Shaping a nanobody against a bacterial PH domain-containing protein

The target is a PH domain-containing protein from Bacillota, possibly just one domain of it: MGVPKIDLPEEEMKKWLNHIALICLSEDFQNLKKELEKIYLQASTEEDAQIAAFQDALYAFLAQEEDEQTCQTGAN

The starting binder is a 118-residue nanobody: QVQLVESGGGLVQAGGSLRLSCAASGSISSIVYTGWYRQAPGKQRDFLAVIAVFDRTRYADSVKGRFTISRDNAKNTAYLQMNSLKVEDTAVYYCAASTLRNPKNAYWGQGTQVTVSS

Predicted structure:
């Protein structure tokens, strides 16, 4: 079951952007991003490593939240 | 509390191939990356390869083109396929994994010996 596409308004966009911002400001996210940067720098340019580490850290947190939401709904 | 167990090491002739396995157990759903490292006697531990949650892979220059990291999530196992092995690849090989909320404290396996003879 995929996420429906919603061409929805400014309010939904603001909620999503605020959610992303809170993740990115968190200490846990910053720690994960920094550790991934260290690893990726051993194999790539500094700029490339920073972008990849940010993307991978953000995805990891978002994927974890989807798992938690699914469990909390109790739906199957 | 993740446990990692490496396997697949052994003796192989130069030019040969070997596949290492890193089986993960415990609280594995929080693992965000798995990497391979090696350490020869008297040397520092060297980074070889890493695979992250997007299956993004990166390699040290010394092994690029010869080694391939992969993952089978159904088996909770990461692999290191090593081709065109050289005598200088002789080392103890370790896998390591880090978790989402405690990434600074990687979990390490006990290592598996790889010996490449000429």
């Amino acid at each position: 079951m995929g996420v429906p596409k919603i061409d929805l308004p400014e309010e939904e966009m603001k909620k999503w952007l605020n959610h992303i911002a809170l993740i990115c400001l968190s200490e846990d996210f910053q720690n994960l991003k920094k550790e991934l940067e260290k690893i990726y720098l051993q194999a790539s340019t500094e700029e490339d490593a920073q972008i990849a580490a940010f993307q991978d850290a953000l995805y990891a947190f978002l994927a974890q939240e989807e798992d938690e939401q699914t469990c909390q709904t109790g739906a199957n | 509390q993740v446990q990692l167990v490496e396997s697949g090491g052994g003796l192989v002739q130069a030019g040969g191939s070997l596949r290492l396995s890193c089986a993960a157990s415990g609280s594995i759903s929080s693992i965000v990356y798995t990497g391979w490292y090696r350490q020869a006697p008297g040397k520092q531990r060297d980074f070889l390869a890493v695979i992250a949650v997007f299956d993004r892979t990166r390699y040290a220059d010394s092994v690029k083109g010869r080694f391939t990291i992969s993952r089978d999530n159904a088996k909770n196992t990461a692999y290191l396929q090593m081709n065109s092995l050289k005598v200088e690849d002789t080392a103890v090989y370790y896998c390591a994994a880090s978790t989402l909320r405690n990434p600074k404290n990687a979990y390490w396996g006990q290592g598996t010996q790889v010996t490449v003879s000429s």

The site is almost entirely helical. On the target, Leu32, Leu36, Ile39, Tyr40, Tyr59, Ala60 and Phe61 offer a largely hydrophobic surface, accompanied by acidic Asp28, Glu35 and Asp56 and polar Gln55 and Gln64. The nanobody meets it with its three binding loops, CDR1, CDR2 and CDR3, and some framework. Numbering runs sequentially along each chain rather than following an antibody scheme, and every swap is in the binder.

All structures here are computed, and every verdict on binding is a prediction drawn from them, with nothing measured. The starting design is the first running best.

The first candidate modifies the binder through Tyr33→Lys, Arg56→Phe and Leu100→Arg, and its predicted affinity falls sharply. Originally, Tyr33 in CDR1 rests on target Leu36 and Ile39, and Leu100 in CDR3 on target Ala60, Phe61 and Gln64. Arg56 in CDR2 makes a salt bridge to target Asp56 and a hydrogen bond to Gln55. The variant has no reliable bound structure, but putting charges on greasy patches while removing one from a salt bridge plausibly hurts.

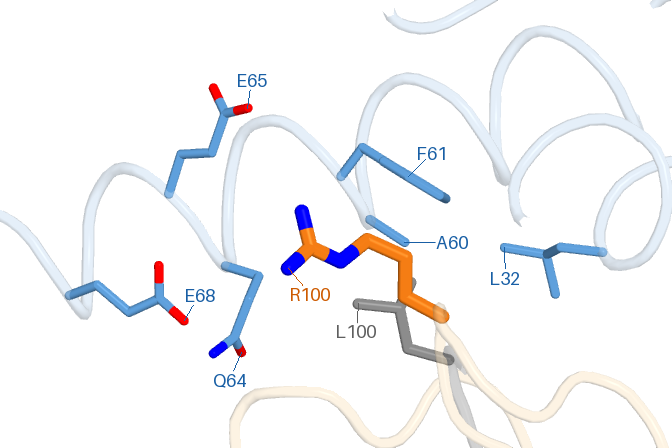
Leu100→Arg near target Ala60, Phe61 and Gln64, with the old side chain gray, the new one orange and target residues blue. Throughout, dashed lines are the polar contacts of just the one model drawn; the text counts only contacts that most of the models share.

Here's my read on Arg56→Asn, Arg58→Lys and Arg101→Lys: probably a loss in predicted affinity. Besides the bonds at binder position 56, these disturb CDR2's Arg58, which lies against target Tyr40, and CDR3's Arg101, which pairs with target Asp28. Lysine keeps the charge but lacks arginine's flat, hydrogen-bonding tip. No dependable pose emerges to show which swap matters.

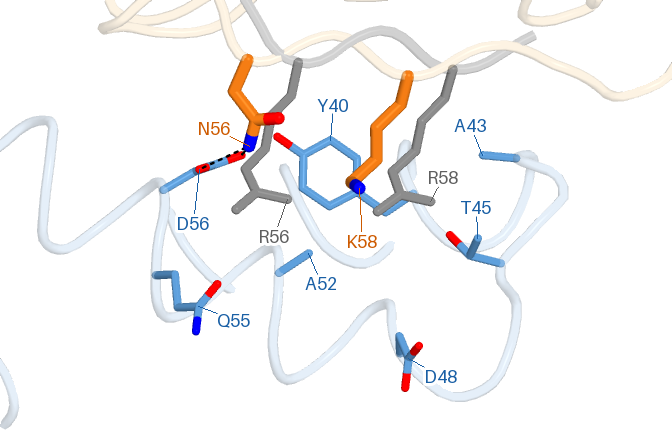
Arg58→Lys and Arg56→Asn near target Tyr40, Gln55 and Asp56.

Against the target, the variant with Arg56→Gln, Leu100→Ile and Pro103→Ile is predicted to perform far worse than the running best. Glutamine cannot form a salt bridge, and replacing Pro103, which sits against target Asn31, Leu32 and Glu35, may loosen CDR3. The placement is again uncertain, so these are inferences.

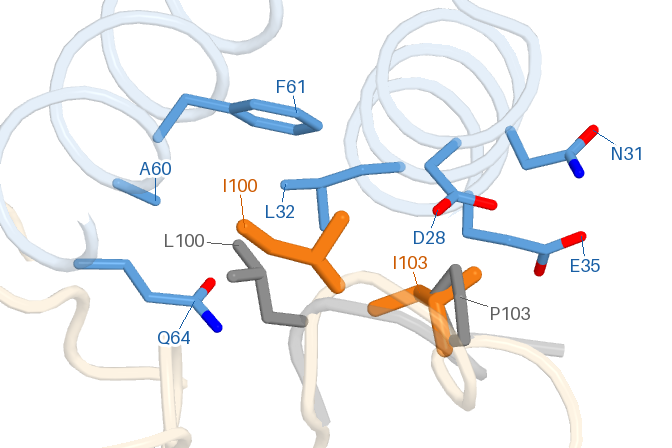
Leu100→Ile and Pro103→Ile near target Asn31, Leu32, Glu35 and Phe61.

What is modeled in this case is Arg56→Ile alone, and it appears to impair binding severely. Isoleucine can neither pair with target Asp56 nor hydrogen-bond to Gln55, and the model cannot settle on a complex. Losing this arginine could by itself account for the earlier drops.

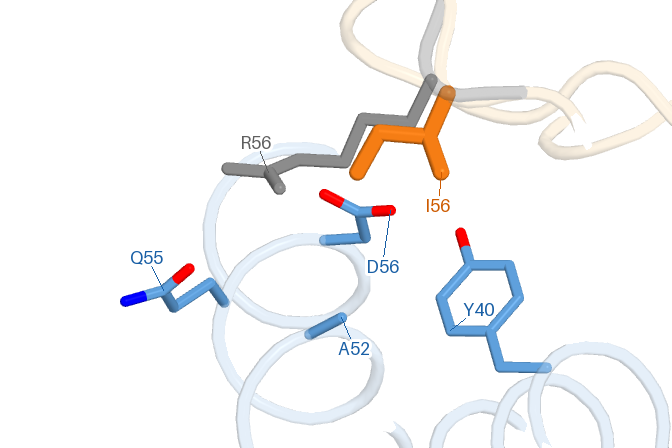
Arg56→Ile near target Gln55 and Asp56.

So, the Phe54→Tyr variant versus the running best: the variant is predicted to bind tighter. This CDR2 ring keeps its contact with target Tyr59 and now reaches Ala63, while binder Tyr33 picks up target Leu32. No hydrogen bond appears for the added hydroxyl, so the benefit may come from a snugger fit. Tyr54 carries forward.

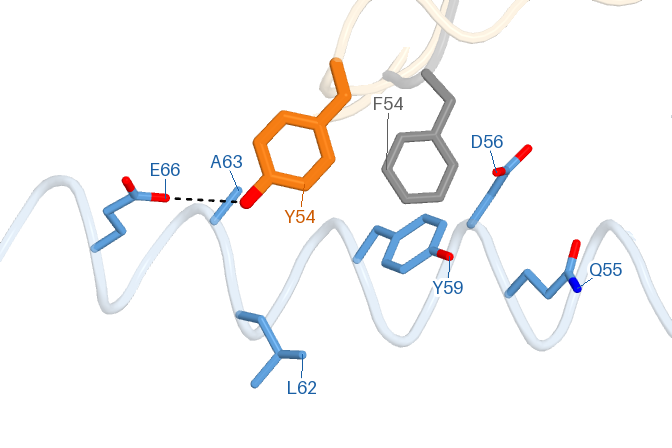
Phe54→Tyr near target Tyr59 and Ala63.

With Tyr59→Leu, Ser98→Ile and Leu100→Ile, the binder's predicted affinity rises. In CDR3, Ser98 had no lasting contact, whereas Ile98 brushes target Leu32 and Ile39, and Ile100 keeps the leucine's partners. Binder position 59 in CDR2 only grazes target Ala43 either way, and binder Tyr33 lets go of target Leu32. Extra nonpolar surface at 98 is a plausible help, though no swap is isolated. All three carry forward.

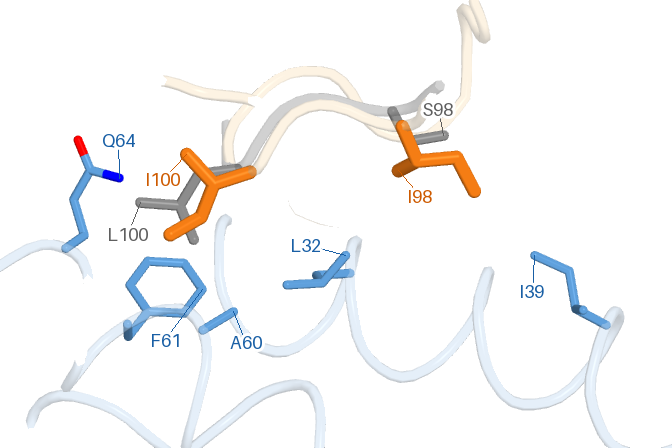
Leu100→Ile and Ser98→Ile near target Leu32, Ile39 and Phe61.

My read on Ala52→Tyr: probably a large loss in modeled affinity. The binder's small Ala52, in CDR2, tucks against target Asp56. With tyrosine there, no trustworthy complex forms, which suggests too little room for a ring.

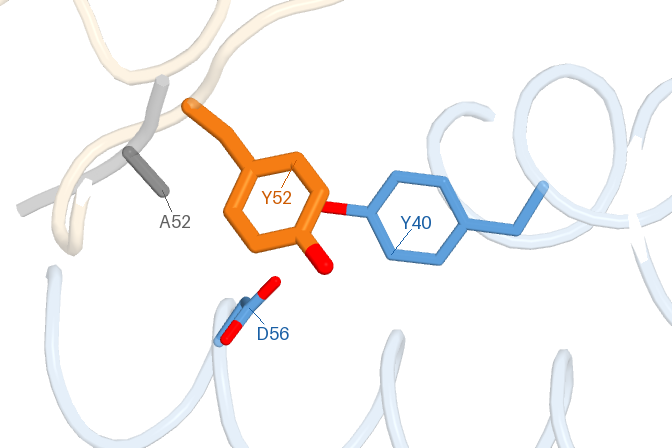
Ala52→Tyr near target Tyr40 and Asp56.

The candidate with Ile28→Thr, Tyr33→Thr and Arg101→Tyr is expected to perform better than the running best. Tyr101 trades the salt bridge for packing against target Asp28 and Phe61. Thr33 only skims target Leu36, Ile39 and Tyr40, where the tyrosine pressed on Leu36, and binder position 28 in CDR1 has no stable contact before or after. Binder Val32 gains target Leu36, and binder Val50 and Ile98 engage target Ile39, although Tyr54 loses target Ala63. Perhaps a smaller residue at 33 lets its neighbors close in, but the credit is shared. All three carry forward.

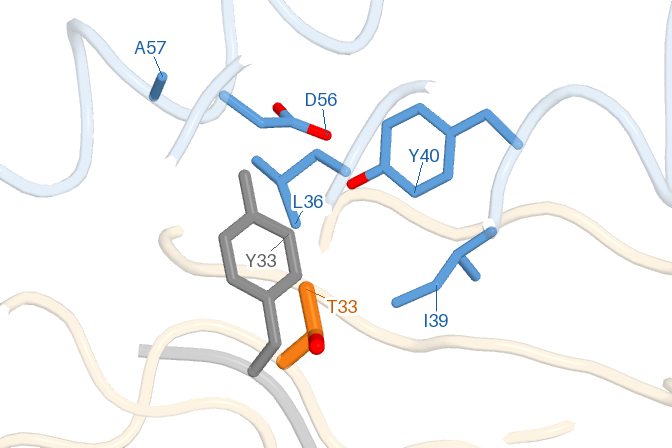
Tyr33→Thr near target Leu36, Ile39 and Tyr40.

Modeled next are Ala52→Tyr, Arg58→Ala and Ala106→Asp, which together appear to leave binding about unchanged. Tyr52 lies against target Asp56 and hydrogen-bonds to its backbone. Ala58 gives up the arginine's contact with target Tyr40 and its hydrogen bond to Ser44, while binder Arg56 gains Tyr40. Position 106 in CDR3 stays off the target. Trimming Arg58 may make room for the ring, but the running best stands.

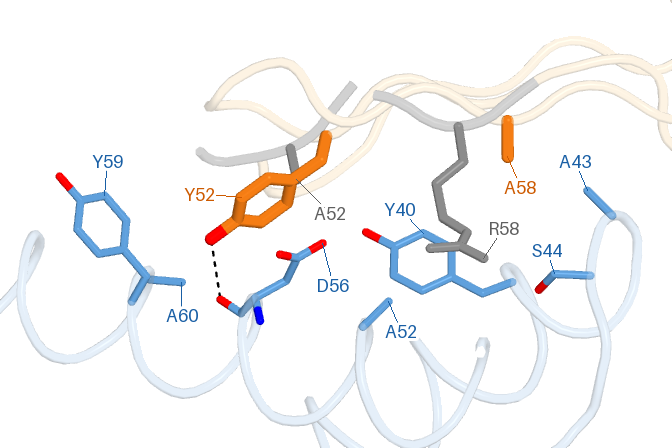
Ala52→Tyr and Arg58→Ala near target Tyr40, Ser44 and Asp56.

So, Ala52→Tyr alone versus the current running best: the variant is predicted to bind much more weakly. The tyrosine touches target Tyr40 and Asp56 and hydrogen-bonds to Tyr40, but binder Arg56 loses its packing against Asp56. A new hydrogen bond evidently need not pay for crowding, and the contrast with the previous candidate suggests that the ring needs Arg58 out of the way.

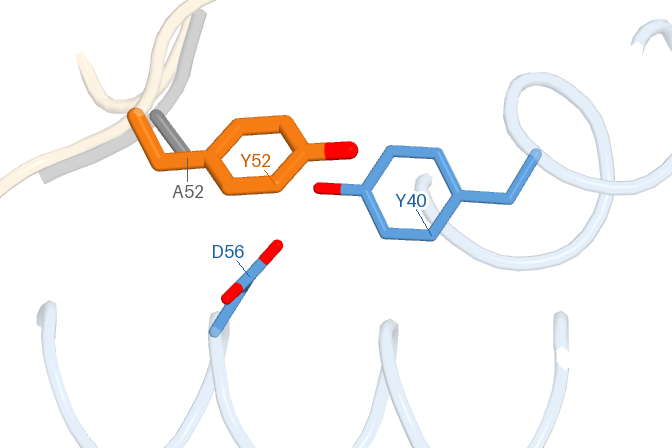
Ala52→Tyr beside target Tyr40 and Asp56.

Through Thr33→Phe, Ile100→Leu and Tyr101→Asn, the binder's predicted affinity drops steeply. Phe33 spreads across target Leu32, Leu36, Asp56 and Ala60, but binder Val32 loses Leu32 and Leu36, and binder Val50 loses target Ile39. Leu100 keeps the same partners, while Asn101 leaves target Phe61 and hardly reaches Asp28. The ring at 33 may displace its neighbors, and losing the ring at 101 may add to the cost.

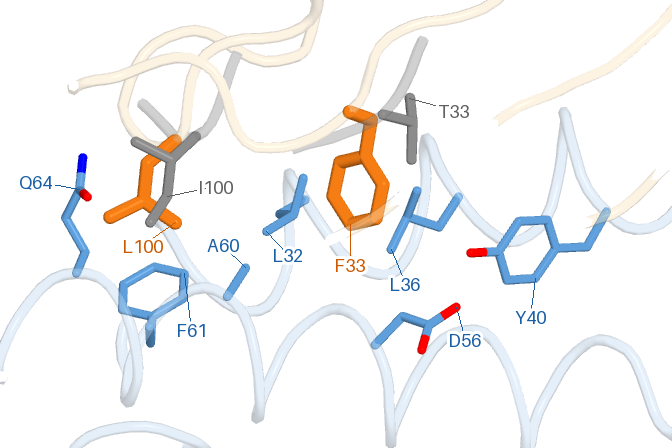
Ile100→Leu and Thr33→Phe near target Leu32, Leu36, Ala60 and Phe61.

Here's my read on Ala106→Asp: probably no real difference in predicted affinity. Neither residue holds a contact with the target, although binder Ile98 gains target Leu36. The swap is not kept, and its neutrality supports Arg58→Ala as the reason Tyr52 was tolerated earlier.

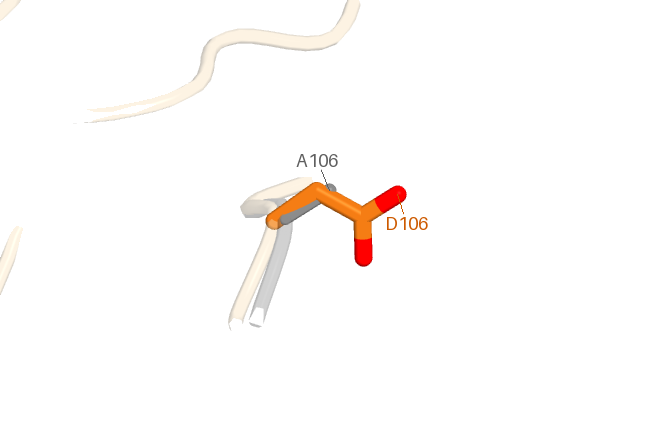
Ala106→Asp, with no target residue close enough to be drawn.

Against the target, the variant with Val32→Tyr, Arg56→Lys and Lys104→His is predicted to perform far worse than the running best. Tyr32 in CDR1 abandons target Leu32 and Leu36, keeping Ala60 and adding Ala63 and Gln64, with a hydrogen bond to the latter's backbone. Lys56 retains only target Tyr59, losing the bonds to Gln55 and Asp56 despite its charge. His104 in CDR3 keeps target Glu35 and adds a hydrogen bond to it. The new bonds apparently cannot replace what valine and arginine supplied.

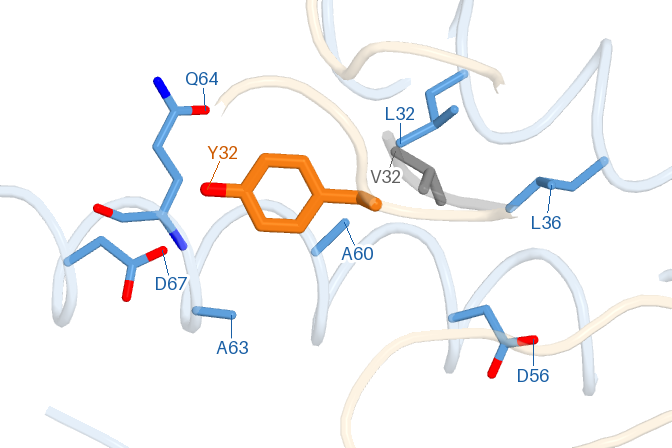
Val32→Tyr near target Leu32, Leu36, Ala60 and Gln64.

Modeled here are Val53→Thr, Tyr54→Thr and Ile98→Leu, and they appear to leave binding much as it was. In CDR2, Thr53 loses most of valine's contact with target Tyr59 and Ala60, while Thr54 keeps Tyr59 and hydrogen-bonds to target Asp56. Leu98 extends from target Ile39 to Glu35 and Leu36, and binder Arg56 finds a salt bridge with target Glu47. Gains and losses may cancel, and nothing carries forward.

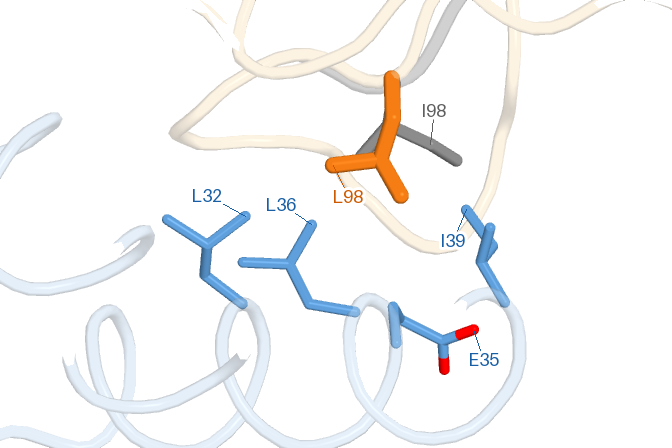
Ile98→Leu near target Glu35, Leu36 and Ile39.

So, Thr33→Leu, Ala52→Met and Tyr101→Asn versus the running best: the variant is expected to bind far more weakly. Leu33 takes up target Ile39, and Met52 reaches target Leu36 as well as Asp56. Meanwhile binder Val32 loses Leu36 and Ile98 loses Ile39, as though the larger side chains take over their places. Asn101 again leaves target Phe61.

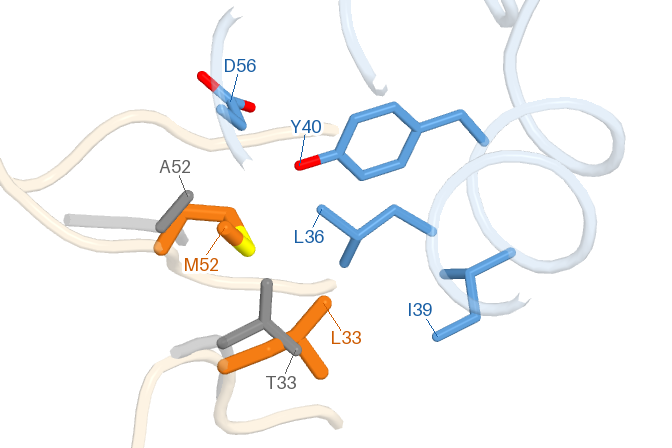
Ala52→Met and Thr33→Leu near target Leu36, Ile39 and Asp56.

When the binder is modified through Tyr54→Trp, Tyr101→Asn and Pro103→Gly, its predicted affinity falls. Trp54 covers target Tyr59 and Ala60, but binder Val53 loses Tyr59. Gly103 makes only faint contact with the proline's partners, target Asn31, Leu32 and Glu35, and Asn101 once more lacks Phe61. Asn101 accompanies a loss whenever it appears, though it is never tested alone.

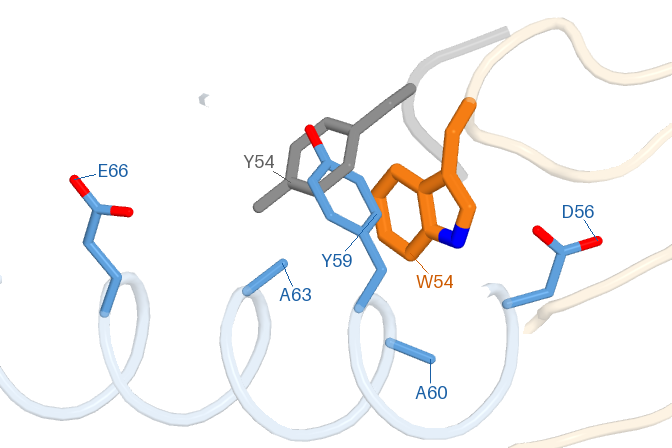
Tyr54→Trp near target Tyr59 and Ala60.

The overall best is the eighth candidate, which carries Ile28→Thr, Tyr33→Thr, Phe54→Tyr, Tyr59→Leu, Ser98→Ile, Leu100→Ile and Arg101→Tyr. It is predicted to bind far better than the start, with a confidently modeled interface: QVQLVESGGGLVQAGGSLRLSCAASGSTSSIVTTGWYRQAPGKQRDFLAVIAVYDRTRLADSVKGRFTISRDNAKNTAYLQMNSLKVEDTAVYYCAAITIYNPKNAYWGQGTQVTVSS

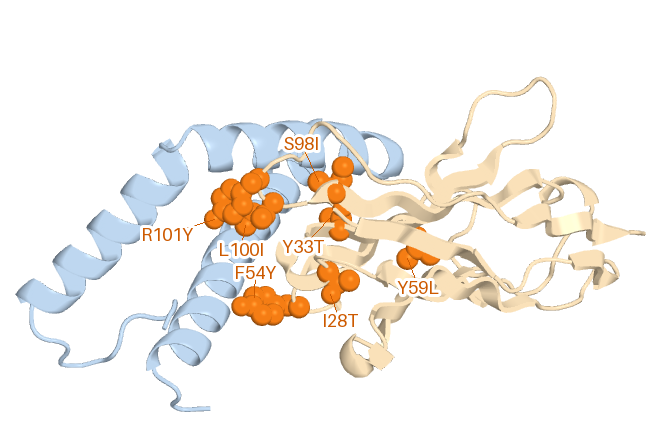
The whole final complex, with the target pale blue, the binder pale orange and side chains that differ from the start as orange spheres.

For this target, the predictions favor compact hydrophobic side chains over the greasy surface: binder Val32 on target Leu32, Leu36 and Ala60, binder Val50 and Ile98 with framework Phe47 on target Ile39, and binder Ile100 on target Ala60, Phe61 and Gln64. They most clearly favor arginine at binder position 56, bonded to target Gln55 and Asp56, since every candidate replacing it fares worse. Tyrosine is preferred over phenylalanine at binder position 54, beside Val53 on target Tyr59. With less certainty, they favor a ring at binder 101 against target Phe61 and proline at 103, with binder Lys104 beside target Glu35 and Arg58 on target Tyr40.

What they disfavor is bulk at binder position 52 while Arg58 is present and, on evidence from combined swaps, bulk at 32 and 33, charges on the hydrophobic patches and asparagine at 101. A larger side chain can gain contacts of its own while costing its neighbors theirs, so the modeled fit of the whole interface is the better guide.